User: What is the target, and where does the binder sit on it?

Expert: The target is a prebacteriocin from Lactobacillaceae, possibly just one domain of the protein. The binder, a nanobody, is modelled against a mostly helical surface that extends to the target's N-terminus. All structures and outcomes here are computational predictions about that interface, not measurements.

User: The target sequence is: MNKSQTAVFNDIDKAYQDDEIQAIPELRDMLLGYAKQLNNNGNDDVIVAKVRSDISKYAILHQYQVPKALHDLYHDLDHKTYYGNTNVVPFIIN

The starting nanobody, numbered sequentially rather than by an antibody scheme, is: QVQLQESGGGLVQPGGSLRLSCAASGTIISVNLMGWYRQAPGKERELVASINSDGGTNYAESVEGRFTISRDNVKNTLYLQMNSLKPEDTAMYYCRDLTAGSWGQGTQVTVSS

The two are predicted to dock like this:
Amino acid sequence: MNKSQTAVFNDIDKAYQDDEIQAIPELRDMLLGYAKQLNNNGNDDVIVAKVRSDISKYAILHQYQVPKALHDLYHDLDHKTYYGNTNVVPFIIN
Amino acid sequence: QVQLQESGGGLVQPGGSLRLSCAASGTIISVNLMGWYRQAPGKERELVASINSDGGTNYAESVEGRFTISRDNVKNTLYLQMNSLKPEDTAMYYCRDLTAGSWGQGTQVTVSS
């Protein structure tokens, strides 16, 4: 995986390891599916959009009562490209 | 119940090689997403390499070209071949079955002159 795919995988995996997420089969299986797609060289931008969409749908169906780790994942994936990840761009990250 | 047992860690000089093994029982690693993780002191546990059921592999950028994940489906054993080891590779290394949600106990790798 390149640097941006690795960052997305790590964000998903952090949520996947959460005990509350693990106790909810729908969420556990959903996050595992994304990890498998990234492992198979899936496009990280496409996967980020899909994850955020799927989290939003889950939240609406559960009246915004979602595990904190799922909420955190949604916002962790609201970041920009790896170029936009630097506060001051004194060095270019390819 | 799933059990993962790592072995093959140790002390090695920079530029050296180690091969980690993870013997699995209670799970069939050939049909699961398997991974090697590492944790250095004061750092979060990070993915090093992963292998999917179809044999597709992925590596952290920091180890690509130096480390190779593989498996022996007959022995139900996961491997990590680590070449050109650097002091930065010093960590506790963990085998993980992501599909089953199980971790091994870890094996220490120390790269030091």

Each variant is compared with the best design so far, the parent sequence. How does the nanobody with V31I, L33I and G101K rank against it?

Expert: Far below in predicted binding, with no reliable placement on the target. In the parent, L33 of CDR1 rests against the target's A35, K36 and N39, while V31 and G101 make no lasting contact. Isoleucine branches closer to the backbone and may fit that spot poorly, but the three replacements cannot be separated.

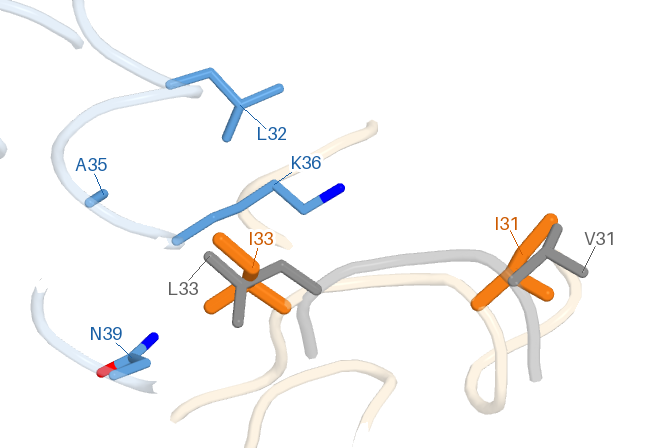
L33I and V31I near the target's L32, A35, K36 and N39, with old side chains gray, new ones orange and target residues blue. The close-ups each come from a single predicted structure, whose polar contacts are dashed; the text counts only contacts that most of the models share.

User: If L98F were the only difference, would binding stay the same?

Expert: No, it is predicted to fall sharply. L98, in CDR3, hydrogen-bonds to the target's Y16 through its backbone. Phenylalanine could in principle do likewise, but the variant has no dependable pose, so the contacts offer no explanation.

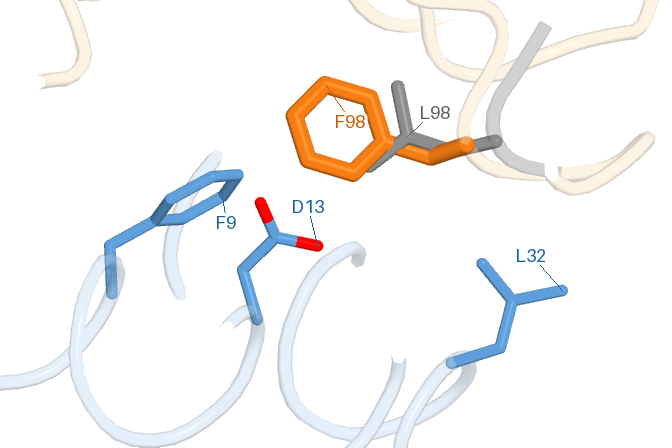
L98F beside the target's F9, D13 and L32.

User: What does R96T do to affinity?

Expert: It greatly reduces predicted affinity, leaving the complex uncertain. R96, in CDR3, forms a salt bridge with the target's D13 and lies against its Q17. Threonine is short and neutral, so it probably cannot stand in for that long, positive side chain.

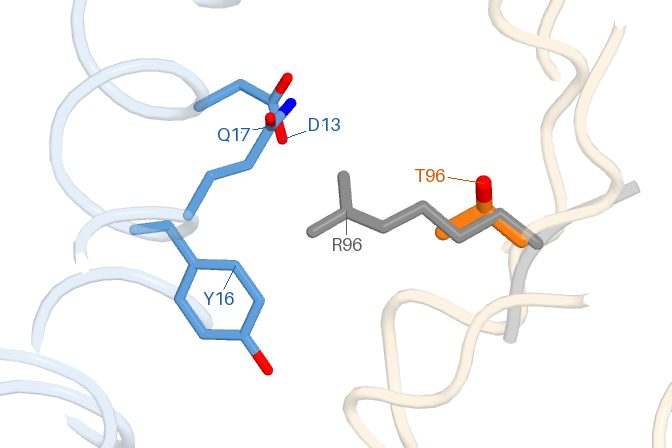
R96T with the target's D13, Y16 and Q17.

User: Where does a variant with N52H, R96F and T99Y rank?

Expert: Far below the parent in the predictions, without a credible pose. Rings replace N52 of CDR2, which hydrogen-bonds to the target's N40, T99 of CDR3, which touches its L32, and R96. Losing the charge that pairs with target D13 could be enough, though the other replacements may contribute.

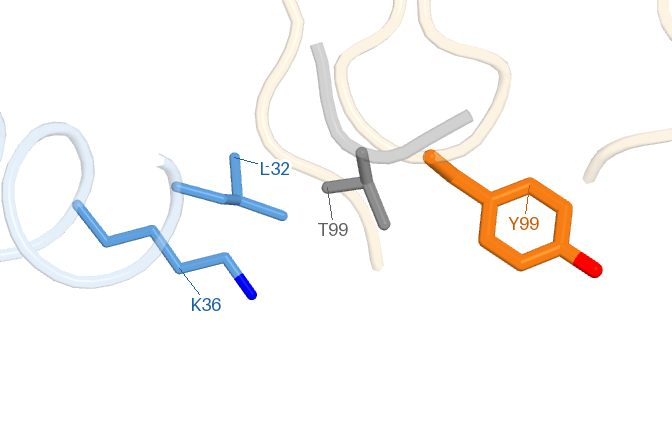
T99Y near the target's L32 and K36, with the variant laid onto the parent's pose.

User: With R96H alone, would binding hold?

Expert: No, computed binding drops steeply, and no trustworthy pose emerges. Histidine is shorter than arginine and mostly uncharged at neutral pH. Together with the threonine result, this suggests that the target's D13 needs a positive partner with enough reach.

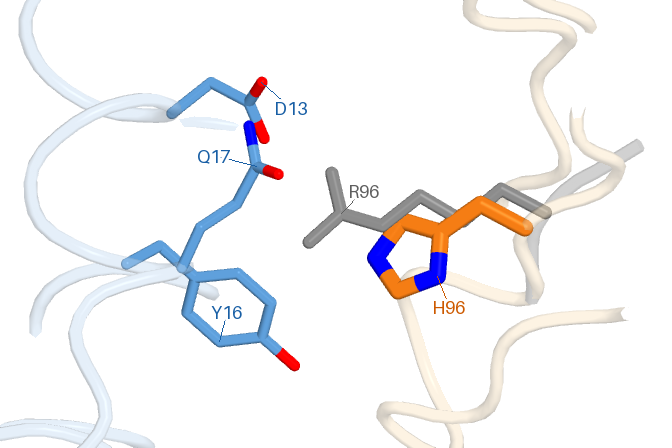
R96H with the target's D13, Y16 and Q17.

User: What do V31T, L33P and G101K do together?

Expert: They lower predicted affinity greatly, and the binding position becomes unclear. Proline restricts the backbone and lacks leucine's reach toward the target's A35, K36 and N39. However, G101K is shared with the earlier variant at these positions, so the lysine is also a suspect.

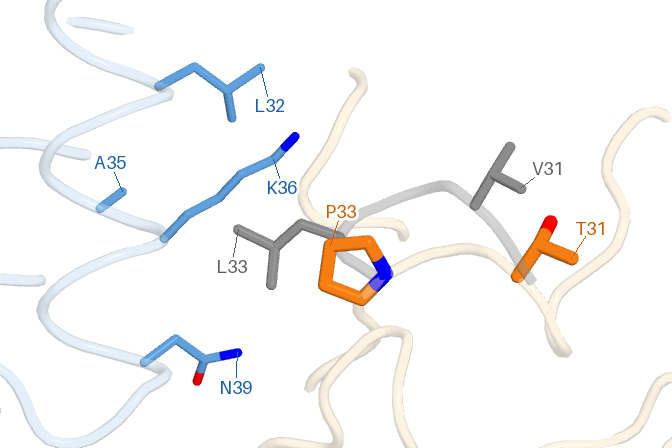
L33P and V31T near the target's L32, A35, K36 and N39.

User: How does the combination of N52S, L98F and G101N rank?

Expert: Far above the parent in predicted binding, so it becomes the new parent sequence. S52 hydrogen-bonds to the target's N39 as well as N40. F98 keeps the backbone bond to target Y16 and adds contact with F9, a natural partner for an aromatic ring. N101 lies against the target's Y16 and Q22, where glycine had no stable contact. The binder's T99 also gains a backbone bond to Y16, while its N58 loses one to the backbone of target L38.

No single replacement can take the credit. Since L98F fares so badly alone, its effect seems to depend on the accompanying changes.

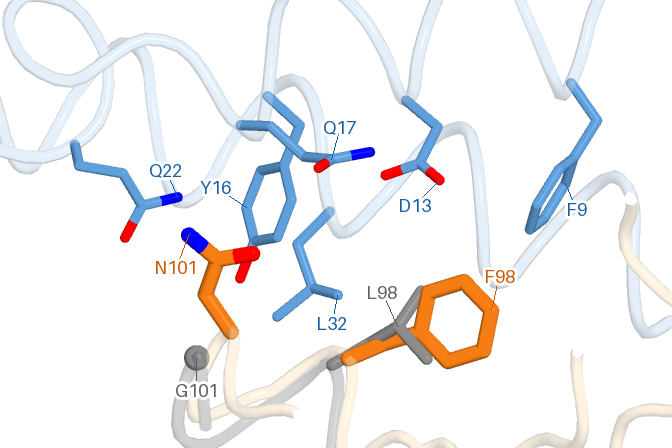
L98F and G101N among the target's F9, D13, Y16, Q17, Q22 and L32.

User: Would adding S52T, Y59N and N101E leave binding unchanged?

Expert: No, it is expected to be far weaker, with no convincing pose. Threonine adds a methyl where S52 bonds to the target's N39 and N40, and glutamate puts a charge where N101 meets its Y16 and Q22. Either might interfere. Y59, in CDR2, only grazes target M1, but its replacement cannot be cleared.

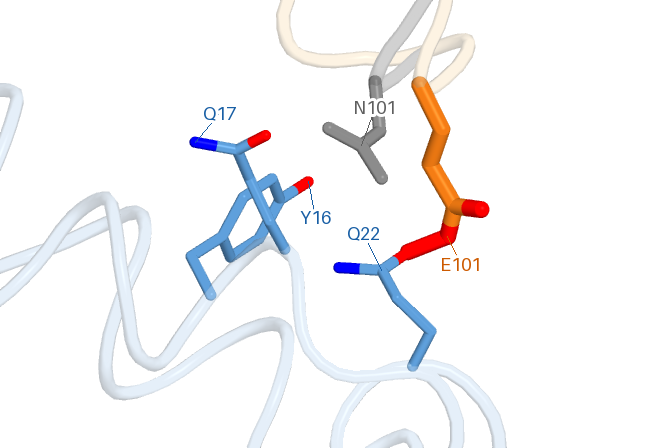
N101E near the target's Y16, Q17 and Q22.

User: What is the effect of T57H, Y59I and T99I?

Expert: A large drop in predicted affinity. In CDR2, H57 brushes the target's N39 as threonine does, and I59 loses the faint contact with its M1. The clearest change is in CDR3: I99 gives up the backbone bond to target Y16 and only skims L32, while N101 loses contact with Y16. That loop may be sitting less snugly.

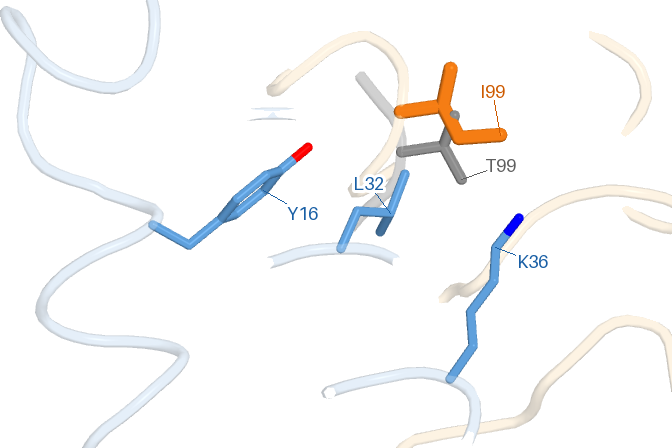
T99I with the target's Y16, L32 and K36.

User: Where does T99D rank?

Expert: Above the parent in predicted binding, and it is carried forward as the parent sequence. D99 keeps threonine's backbone bond to the target's Y16 and its contact with L32, and adds a salt bridge to K36. That charge pairing is the likeliest reason for the gain. The binder's framework residue E61 also picks up a hydrogen bond to the backbone of target K3.

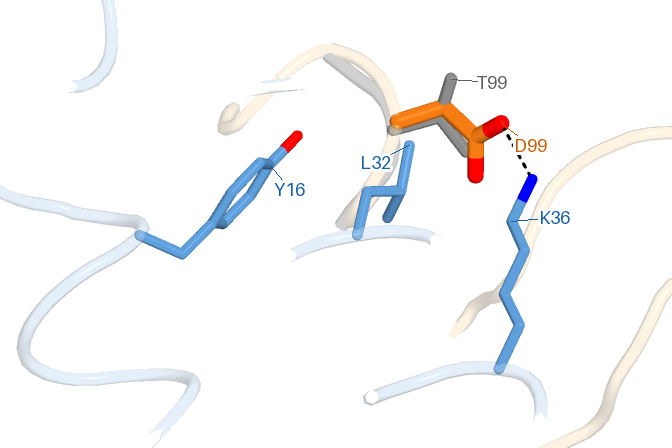
T99D with the target's Y16, L32 and K36.

User: Would binding stay the same with D54S, F98Y and N101M?

Expert: No, it is predicted to decrease. S54, in CDR2, hydrogen-bonds to the target's N40, which aspartate only grazes. Y98 keeps phenylalanine's contacts, and M101 reaches target Q17 as well as Y16 and Q22. But D99 loses its backbone bond to Y16, which may outweigh the added contacts.

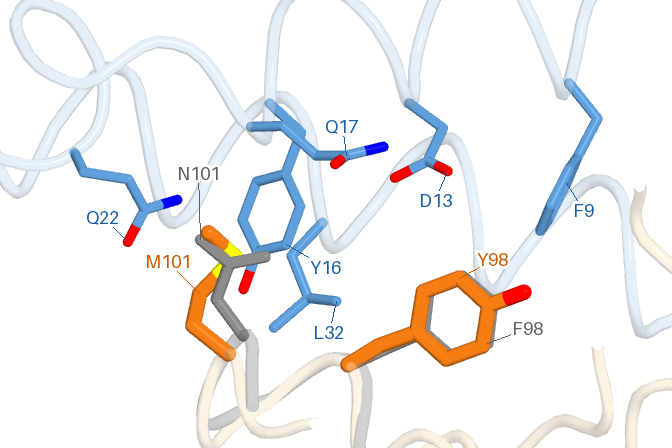
F98Y and N101M among the target's F9, D13, Y16, Q17, Q22 and L32.

User: What does G56N do to affinity?

Expert: It leaves predicted affinity about the same, and the parent stays. In CDR2, glycine's backbone bond to the target's N39 gives way to an asparagine bond to its N40, plausibly an even trade. The binder's E61 also loses its contacts with target N2 and K3, so these appear dispensable.

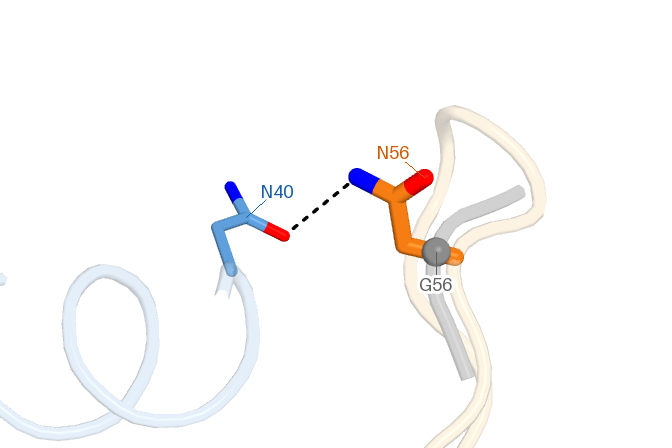
G56N beside the target's N40.

User: How does L33Y rank?

Expert: Below the parent in computed binding. Tyrosine touches the target's K36 and N39 just as leucine does, but hydrogen bonds disappear elsewhere: from the binder's S52 to target N40, G56 to N39, and E61 to K3. The larger ring may nudge CDR2 out of position.

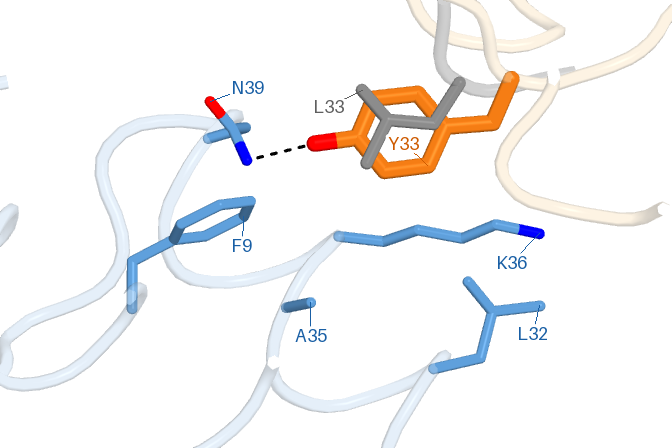
L33Y among the target's F9, L32, A35, K36 and N39.

User: If D54S, F98H and N101F were the only differences, would binding hold?

Expert: No, the prediction is a severe loss, with no reliable pose. Histidine offers the target's F9 a smaller, more polar ring, and phenylalanine brings bulk beside its Y16 and Q22. The earlier variant containing D54S keeps a pose, which casts more suspicion on the CDR3 pair.

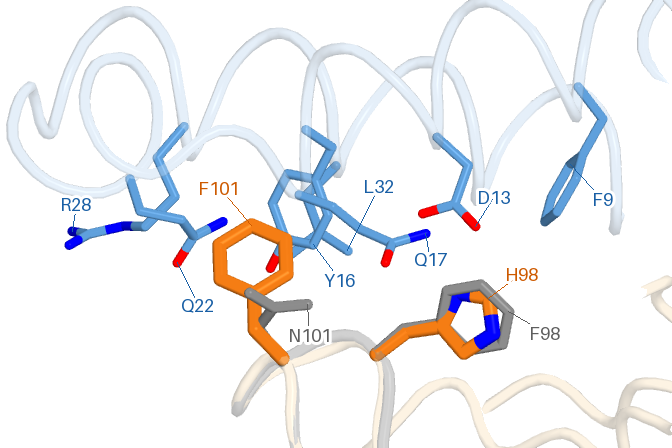
N101F and F98H near the target's F9, Y16, Q22 and L32, with the variant laid onto the parent's pose.

User: What do N58G, F98L and D99W do?

Expert: They sharply reduce modelled affinity. N58, in CDR2, nestles against the target's M1 and N39 and hydrogen-bonds to both, whereas glycine hardly reaches them. W99 keeps the contacts with target Y16 and L32 but cannot form the salt bridge to K36. L98 retains phenylalanine's partners, so the lost polar interactions are the likelier causes.

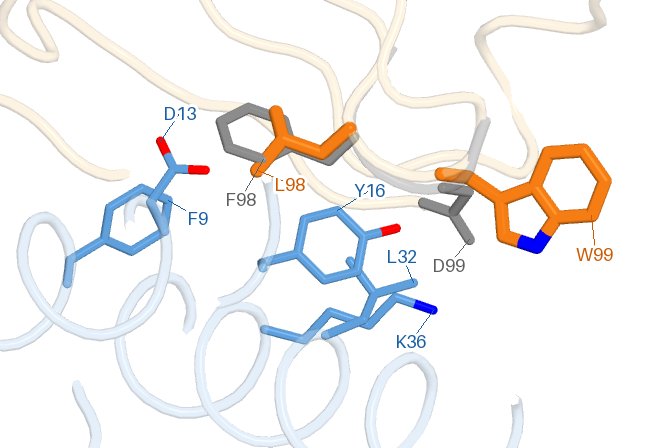
F98L and D99W among the target's F9, D13, Y16, L32 and K36.

User: Where does S50G rank?

Expert: About level in predicted binding, so the parent is kept. This CDR2 serine's hydrogen bond to the target's N39 disappears, while the binder's L33 gains contact with target A35. The bond seems expendable, perhaps because the binder's G56 and N58 also hold N39.

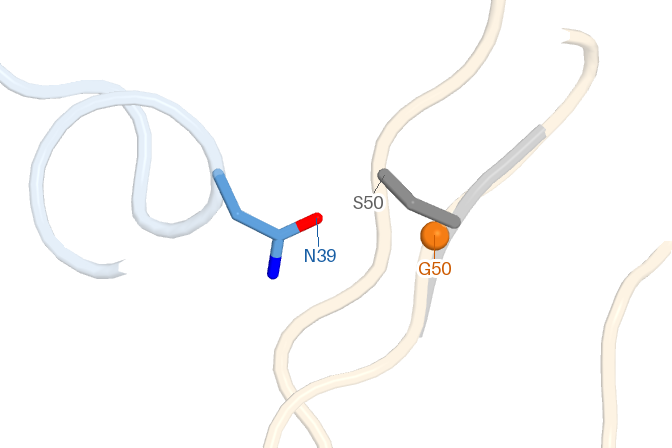
S50G beside the target's N39.

User: Would N101T alone leave binding as it is?

Expert: No, it is predicted to weaken greatly. Threonine still touches the target's Q22 but loses Y16, and D99's backbone bond to Y16 goes too. The binder's L33 gains contacts and its E61 loses some. Asparagine's shape may help seat CDR3 against Y16 in a way that branched threonine cannot.

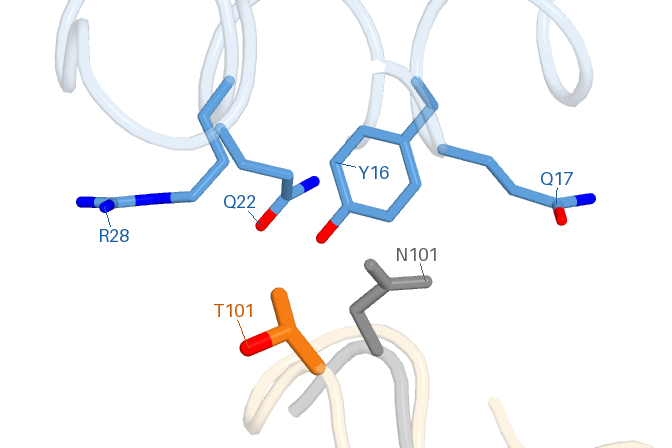
N101T near the target's Y16, Q17, Q22 and R28.

User: What happens to affinity with L33I, N58D and N101R?

Expert: It falls steeply in the predictions, and no dependable pose remains. Aspartate lacks the amide donor that N58 can offer the target's M1 and N39. Arginine is much longer than the asparagine beside target Y16, and isoleucine reshapes the contact with K36. Any of them could be responsible.

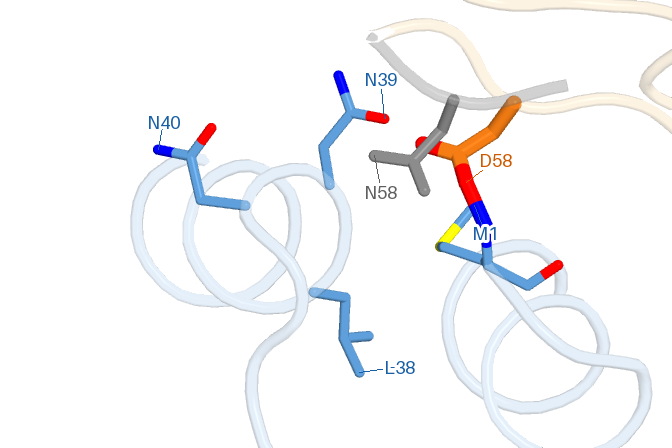
N58D with the target's M1, L38, N39 and N40.

User: How does a variant with S50H, D54G and Y59D rank?

Expert: Below the parent in predicted binding. H50 keeps a hydrogen bond to the target's N39 and adds close contact with its M1, F9 and N39. G54 loses a faint touch on target N40, and D59 grazes M1 as tyrosine does. The binder's G56 loses its backbone bond to N39, but G56N tolerates that with a substitute bond, so the cause is unclear.

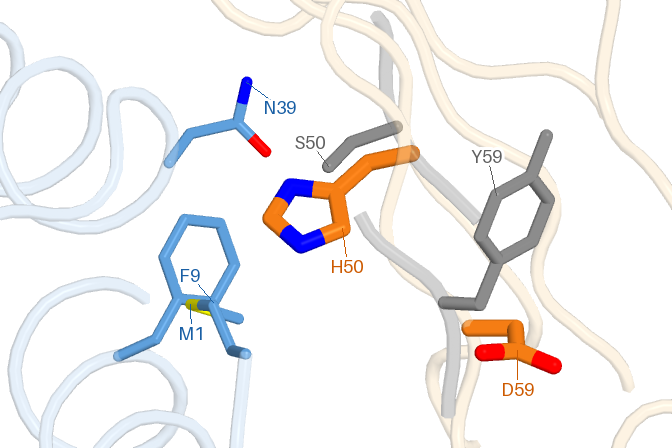
S50H and Y59D near the target's M1, F9 and N39.

User: Which design is best overall?

Expert: The one carrying N52S, L98F, T99D and G101N. Its predicted binding is far better than the starting nanobody's, though its modelled interface is only moderately confident.

Its sequence is: QVQLQESGGGLVQPGGSLRLSCAASGTIISVNLMGWYRQAPGKERELVASISSDGGTNYAESVEGRFTISRDNVKNTLYLQMNSLKPEDTAMYYCRDFDANSWGQGTQVTVSS

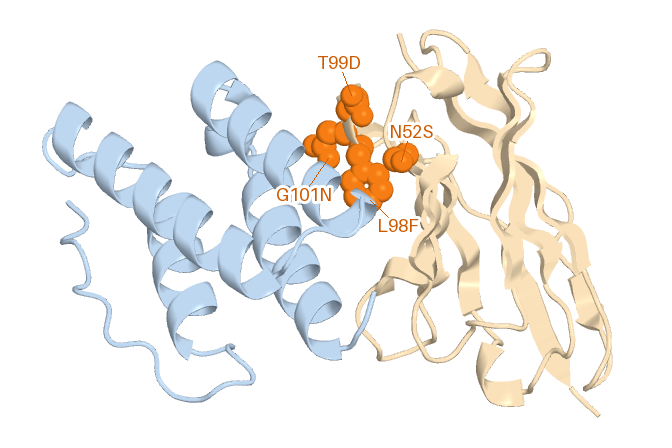
The final complex, with the target pale blue, the binder pale orange and side chains that differ from the start as orange spheres.

User: What does this target want from a binder?

Expert: The predictions favor complementary charges in CDR3: R96 opposite the target's D13, and D99 opposite its K36. They also favor a loop seated against target Y16, through backbone bonds from positions 98 and 99 and an asparagine at 101. F98 meets target F9, but is favored only in the company of S52 and N101.

In CDR2, the predictions favor compact polar side chains, with S52 and N58 bonding around the target's M1, N39 and N40, although neither is tested alone. In CDR1, leucine is preferred to tyrosine at 33. The framework's Y37 and L47 meet target D13 and F9 but are never varied, and positions 50 and 56 tolerate some change.

The replacements to avoid, as predicted, are those that remove the charge at 96, put a bulky ring at 33 or loosen the hold on target Y16. Extra contacts are no guarantee of better predicted binding when existing hydrogen bonds are lost along the way.